The target is uridylate kinase from an unclassified Bacteroidota.

Target sequence: MKYNRVLIKISGEALGDNNENIAYKNILFFANEIKKVVDKKIKVGIVIGGGNIYRGNFVEKTNIQQIDGDYMGMLATMINSIAFKKVLENIGIKVKVLSSIEINKLFELCNHDKMQEYLDQNYVIILAGGTGNPCFTTDTTAALRAIEMKADVLLKATKVDGIYDSDPMKNKNAIKYNQITYQEAIEKNLKVMDLTAFAMCMENKVPIIVCNIFQENSILKILEGESLGTIVV

Starting minibinder: MTVRELRKEELIKRYRSLGFSKKEAEENAQEIVDILDEMVEKIVEKNGNLSEEKIRELKSIIFVMLLPVVRIKYDIKLANDKKKQ

The predicted pose of the binder on its target:
């Protein structure tokens, strides 16, 4: 295996569809892809966004303006993590949910020692609740957790198959990068991740792979070394 | 009977109507109510000075946010039942 420890970032929107905030078929698809990776003895951490549950001006629509919307967003990631854990366990994967926000025995507080302990025991770890600091994005959470778990690679799961030199929907001659350096991405003003998350990965030498995970076997092929997206190194 | 007890009883009825046993329905409903209580507690701790009316509204909002977890348990059960049949 080219990569043996992976942090996978999945957007909350990827879990839902037009009919459901959380669609079982979408979670089951990702859970089966994770199982293929776990069956190869790869250590897996997962960060999931919350936009499918808590989006836009939800607090304003409900007239609860005293509630910190960023904390509601953190809870949304925890709810998605519960749903994902249940599906993963049902297909035979050992799973722990670790959180920056301690909620009794349901979510253990995340720290480096616990992450290493559960990964060594072959648990998939789901890292919920963001960083615990409302100023940070889900991309920044993924970068932080990848560094903490000593991931070989951060896999940013998207619906696009990589990073292009121009918008491929508007330019038929747009060319996908197979590989690009952190510096080249900055110089070309390419949108890989939010700036904070990108800077953390660059400083700590965490490779970033941007890929489309809605294709069967894409995650496993990438971790085996296939060039299916764009790698930033 | 408290609102919490009513929510739990409504969840139990929902799980039972979806084909869960009495024991499974009780366990699943308890899990949701416990999560709701704990999530509300954390929000209230952060946002001091919430009125009782606002706390009741918050509980309703987070309860709605948790309903996809209820649905996932059913979808899993349905999928497992099809595999056995």
């Amino acid at each position: 295996m080219k990569y043996n420890r992976v942090l996978i970032k999945i957007s909350g929107e990827a879990l839902g569809d037009n009919n459901e905030n959380i669609a079982y078929k979408n979670i089951l698809f990702f859970a089966n892809e994770i199982k293929k990776v776990v069956d190869k003895k790869i250590k897996v951490g997962i960060v999931i966004g919350g936009g499918n549950i808590y989006r836009g001006n939800f607090v304003e629509k409900t007239n609860i303006q005293q509630i910190d919307g960023d904390y509601m967003g953190m809870l949304a990631t925890m709810i998605n993590s519960i749903a994902f854990k249940k599906v993963l366990e049902n297909i035979g994967i050992k799973v722990k949910v670790l959180s920056s926000i301690e909620i009794n025995k349901l979510f253990e507080l995340c720290n480096h020692d616990k992450m290493q302990e559960y990964l060594d025991q072959n648990y998939v770890i789901i890292l919920a609740g963001g960083t615990g600091n409302p100023c940070f994005t889900t991309d920044t959470t993924a970068a932080l957790r990848a560094i903490e778990m000593k991931a070989d690679v951060l896999l940013k799961a998207t619906k696009v198959d990589g990073i292009y030199d121009s918008d491929p929907m508007k330019n038929k001659n747009a060319i996908k990068y197979n590989q690009i350096t952190y510096q080249e991405a900055i110089e070309k003003n390419l949108k890989v991740m939010d700036l904070t998350a990108f800077a953390m990965c660059m400083e700590n030498k965490v490779p970033i792979i941007v890929c489309n995970i809605f294709q069967e076997n894409s995650i496993l092929k990438i971790l085996e070394g296939e060039s299916l997206g764009t790698i930033v190194v | 009977m408290t609102v919490r007890e009513l929510r739990k009883e409504e969840l139990i009825k929902r799980y039972r109507s979806l084909g869960f046993s009495k024991k499974e329905a009780e366990e699943n409903a308890q899990e949701i109510v416990d999560i709701l209580d704990e999530m509300v507690e954390k929000i209230v701790e952060k946002n001091g000075n919430l009125s009782e009316e606002k706390i009741r509204e918050l509980k309703s909002i987070i309860f709605v946010m948790l309903l996809p977890v209820v649905r996932i348990k059913y979808d899993i059960k349905l999928a497992n039942d099809k595999k056995k049949q």

All structures and binding effects described here are computed predictions, not measurements.

The first design makes I35V and A79V. In the starting binder, Ile35 rests against target Ile82 and Leu106, and Ala79 against target Tyr24. With both installed, the binder is predicted to be inferior, and neither is kept. No reliable pose emerges, so poorer packing by the shorter Val35 is only a possibility.

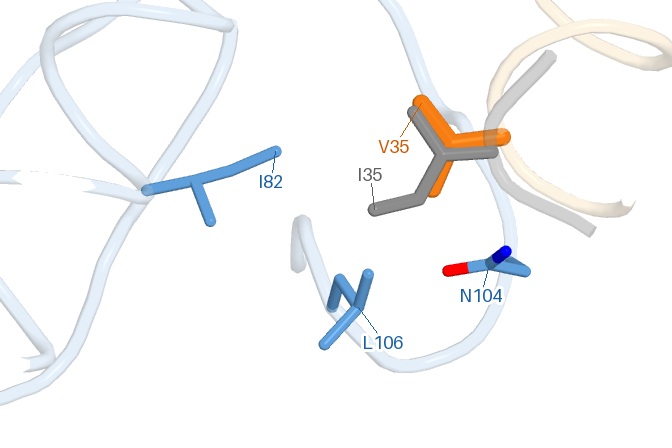
I35V beside target Ile82, Asn104 and Leu106, with the old side chain gray, the new one orange and target residues blue. Only one of the repeated predictions is pictured each time, with dashes for its possible hydrogen bonds; the discussion ignores those that don't recur across predictions.

L58F and P68E alter binder residues that touch target Met72 and Ile22, respectively. Once they are made, the binder is expected to grip more loosely than the parent, the best design so far, which stays. The pose is uncertain; a carboxylate may suit nonpolar Ile22 poorly, or the ring may be too bulky.

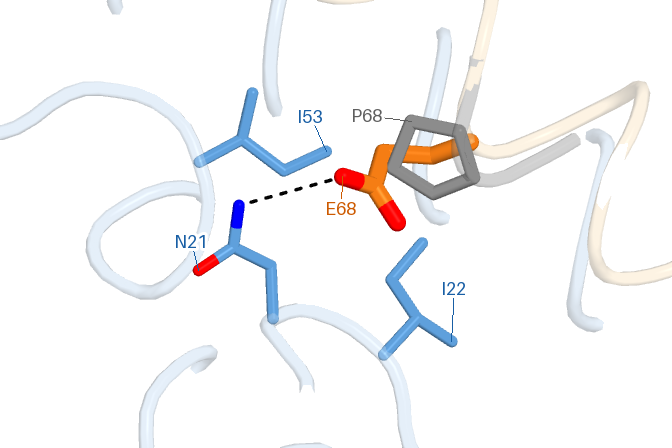
P68E with target Asn21, Ile22 and Ile53.

E38S shortens a glutamate lying against target Ile103 and Asn104. The model estimates essentially unchanged binding, so the parent stands. Ser38 only grazes those residues and target Leu106, suggesting that the glutamate's contacts add little.

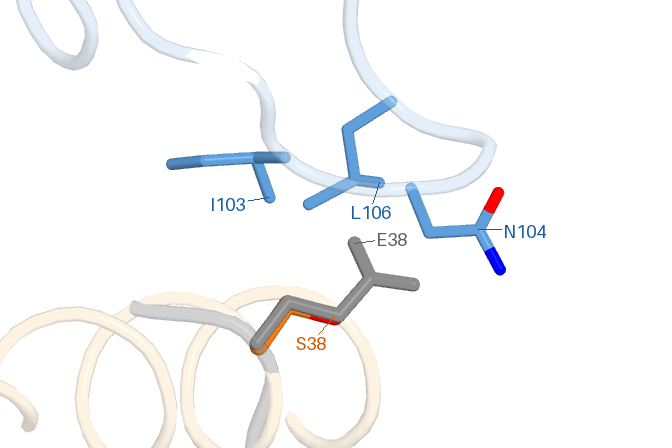
E38S with target Ile103, Asn104 and Leu106.

K54I replaces a lysine that brushes target Ile64 and Gln66, while P68M replaces the proline on target Ile22. The pair gives a poorer predicted binder and is dropped. The complex cannot be placed confidently, though a second setback involving Pro68 hints that its compact ring matters.

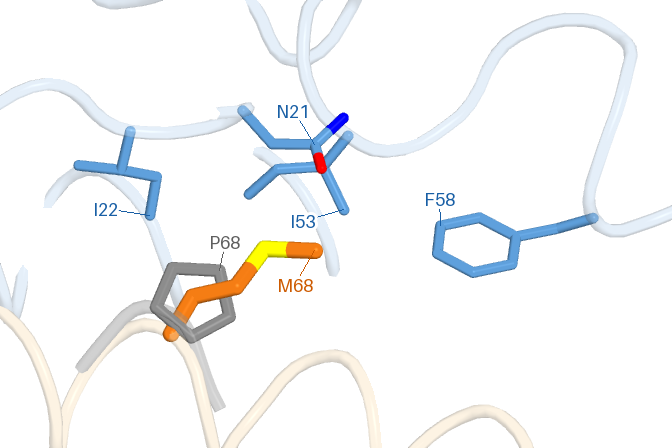
P68M with target Asn21, Ile22, Ile53 and Phe58.

E31Q neutralizes a glutamate salt-bridged to target Lys86, and I76T changes an isoleucine touching target Tyr24, Lys86, Val87 and Asn90. The modelled grip is far looser than the parent's, and both are discarded. There is no dependable pose, but losing the charge pair or adding polarity near Val87 could each be costly.

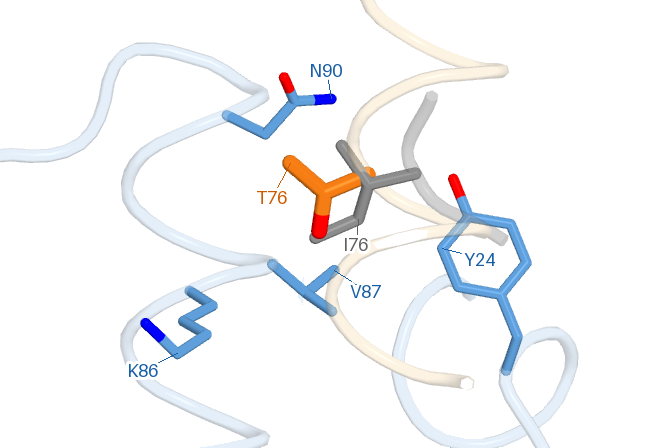
I76T laid onto the parent's pose, with target Tyr24, Lys86, Val87 and Asn90.

N49Q lengthens a binder loop residue that just reaches target Gln66. Estimated binding hardly moves, and the parent is retained. Gln49 makes no lasting target contact, consistent with a peripheral position.

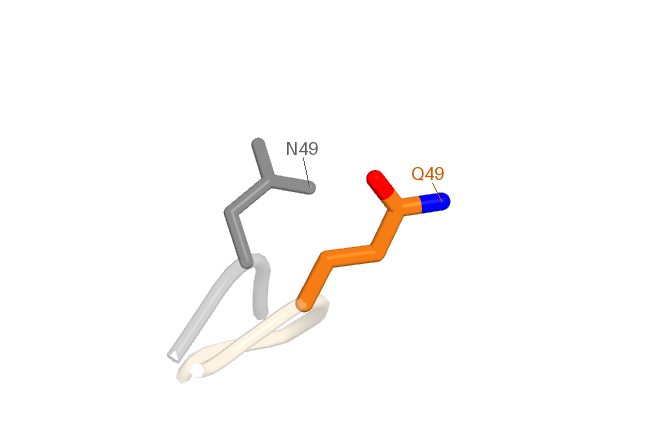
N49Q, with no target residue close enough to draw.

K46L and D75H change binder residues lying on target Tyr71 and Tyr24, respectively. With these installed, the binder is predicted to be superior, and it becomes the parent. Leu46 and His75 keep the same partners, and binder Ile62 now meets target Leu75, although some contacts elsewhere lapse. Leucine and histidine plausibly suit aromatic rings better than the charged originals, but their contributions cannot be separated.

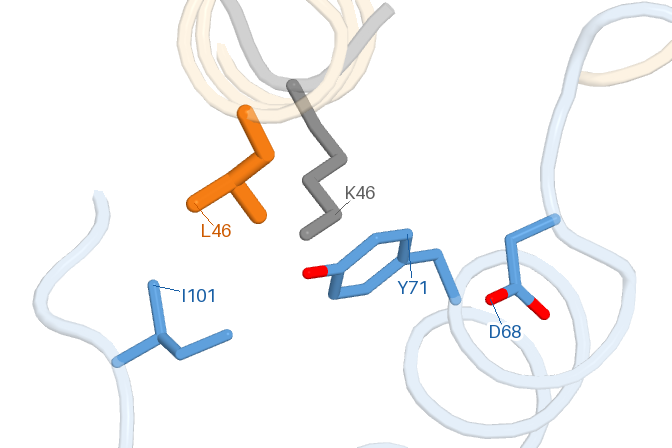
K46L with target Asp68, Tyr71 and Ile101.

I61V and I76V trim two isoleucines: in this parent, Ile61 touches target Thr62 and Ile64, and Ile76 touches target Lys86, Val87 and Asn90. The design is expected to grip about as tightly as the parent and is not adopted. Val61 meets target Phe58 and Ile64, Val76 retains only Asn90, and binder Ile72 gains target Ala83. Smaller nonpolar side chains seem tolerable, perhaps because neighbors adjust.

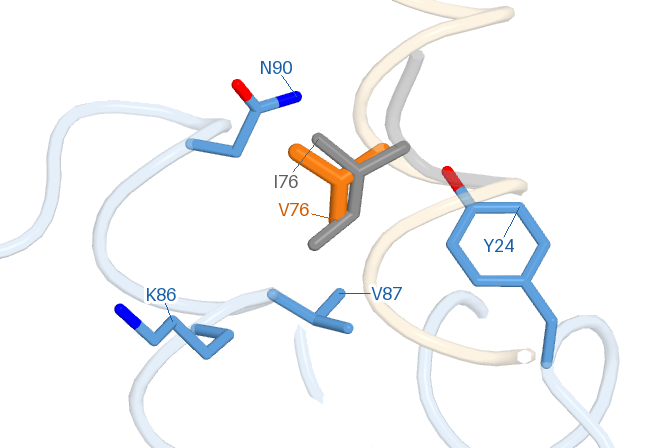
I76V with target Tyr24, Lys86, Val87 and Asn90.

I35E replaces the isoleucine on target Ile82 and Leu106, and E57Q a glutamate that skims target Asn63 and Ile64. The model estimates greatly diminished binding, so neither carries forward. No trustworthy pose results; placing a charge against two hydrophobic side chains is the likelier cause.

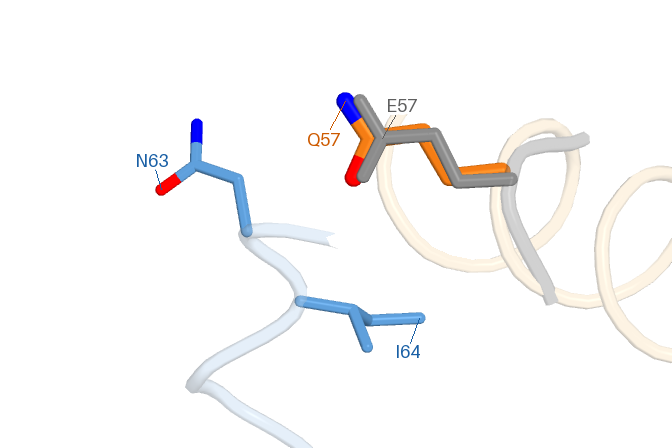
E57Q laid onto the parent's pose, with target Asn63 and Ile64.

L46F and P68F put aromatic rings where Leu46 touches target Tyr71 and Pro68 touches target Ile22. The result is predicted to be a far inferior binder and is set aside. Its contacts are unresolved. Crowding at position 68 would fit all three larger replacements, although each came with another substitution.

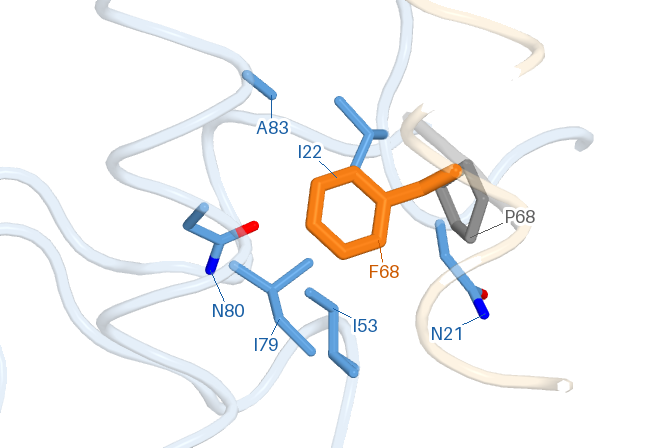
P68F laid onto the parent's pose, with target Asn21, Ile22, Ile53, Ile79, Asn80 and Ala83.

I43P changes a helical residue contacting target Ile67, Tyr71 and Leu75, and L50A a loop residue contacting target Gln66 and Ile67. Once both are made, the computed grip is much looser, and the parent stays. Neither new residue holds a steady target contact. Lost hydrophobic packing probably contributes, and proline, lacking a backbone NH, may also distort the helix.

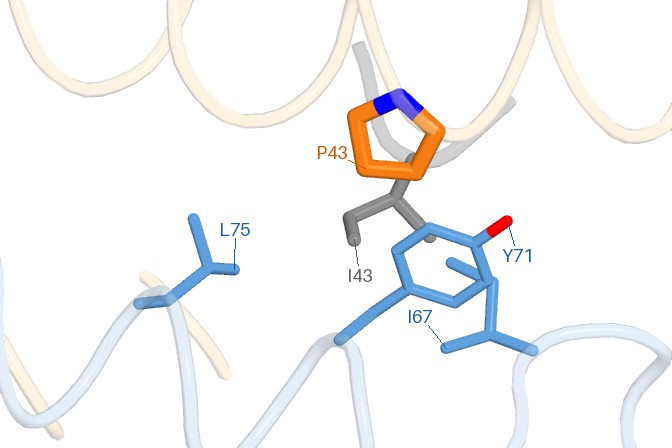
I43P with target Ile67, Tyr71 and Leu75.

K73D reverses the charge of a binder lysine lying against target Lys86. The model estimates that this boosts binding, and the design becomes the parent. Asp73 forms a salt bridge with Lys86, with no contact changes elsewhere. The gain most likely comes from turning repulsion into attraction.

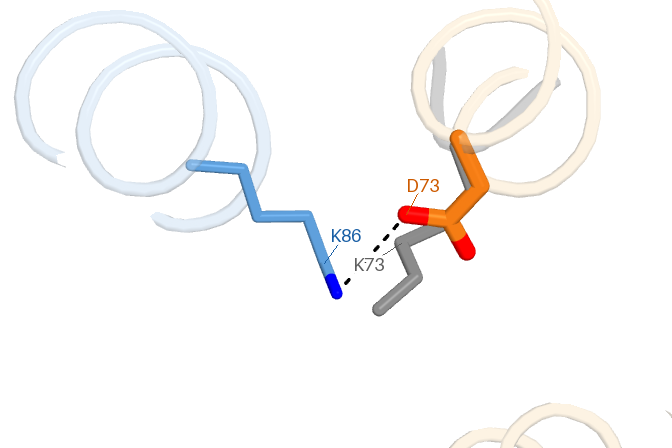
K73D with target Lys86.

L58M alters the leucine on target Ile67 and Met72, and N80T the asparagine hydrogen-bonded to target Asn90. With both installed, the binder is predicted to be equivalent, so the parent is kept. Met58 touches target Asp68 and Met72, and Thr80 preserves the hydrogen bond. Each replacement appears to do much the same job as the original.

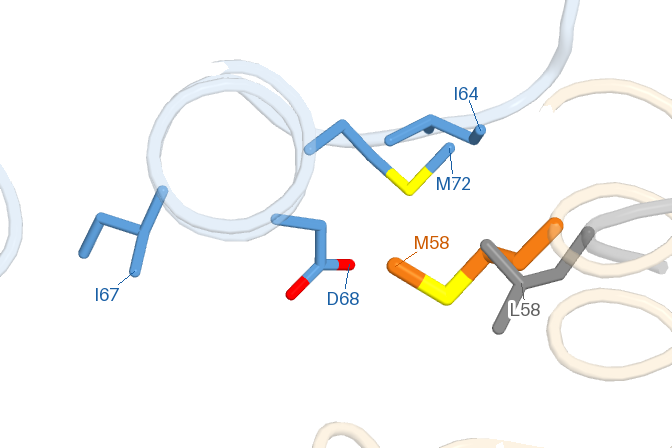
L58M with target Ile64, Ile67, Asp68 and Met72.

E38S returns alongside N47M. In the parent, Glu38 touches target Ile103 and hydrogen-bonds to target Asn104, while Asn47 rests on target Ile67. The design is expected to grip more tightly, and both substitutions carry forward. Met47 lies across target Asp68, Tyr71 and Met72, Ser38 meets target Leu106, and binder Met39 gains target Met78 and Leu106. Since E38S alone was neutral earlier, methionine's longer nonpolar reach is the likelier source, though the two may cooperate.

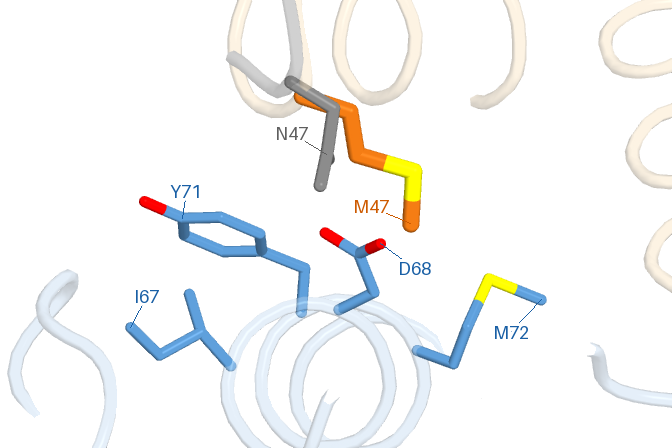
N47M with target Ile67, Asp68, Tyr71 and Met72.

L58F enlarges the leucine on target Met72, and I76Y the isoleucine on target Lys86, Val87 and Asn90. Estimated binding falls sharply, and both are rejected. Phe58 still touches Met72, but Tyr76 keeps only Asn90, and binder Met39 and Met47 lose some of their new contacts. The rings may push the helices out of their close fit, though neither can be blamed individually.

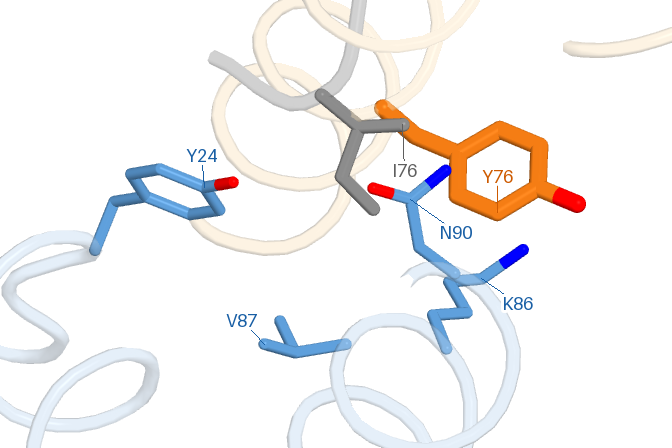
I76Y with target Tyr24, Lys86, Val87 and Asn90.

The best design overall carries E38S, K46L, N47M, K73D and D75H. It is predicted to bind far better than the start, with a confidently modelled interface.

Final sequence: MTVRELRKEELIKRYRSLGFSKKEAEENAQEIVDILDSMVEKIVELMGNLSEEKIRELKSIIFVMLLPVVRIDYHIKLANDKKKQ

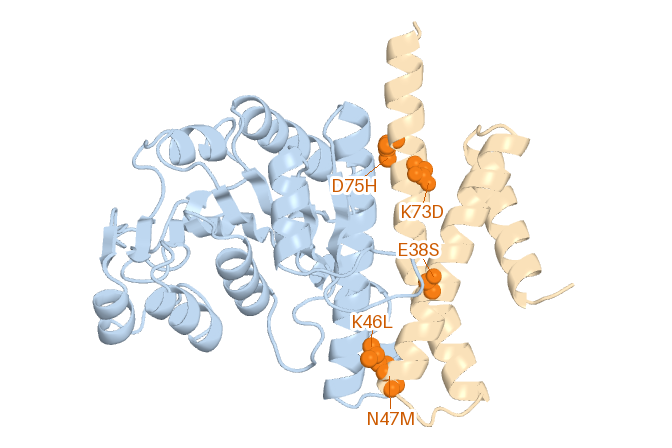
The final complex, with the target pale blue, the binder pale orange and side chains that differ from the start as orange spheres.

For this target, the predictions favor a nonpolar face spread over two binder helices. Binder Ile35, Met39, Ile43, Leu58, Ile61, Ile62, Met65 and Leu66 cover target Met72, Leu75, Ile79, Ile82 and Leu106, although positions 39, 62, 65 and 66 were never varied. Around target Tyr71, they favor leucine at 46 and methionine at 47, and beside target Tyr24, histidine at 75, each introduced as part of a pair. Target Lys86 is best met by acidic residues, binder Glu31 and Asp73, with the clearest evidence for Asp73. Position 76 suits a modest aliphatic side chain, position 80 a hydrogen-bonding partner for target Asn90, and position 38 can be small.

The predictions disfavor a positive charge at binder position 73. On the weaker evidence of paired substitutions, they also disfavor shortening or charging Ile35, replacing Pro68, putting proline at 43, and placing aromatic rings at 46, 58 or 76.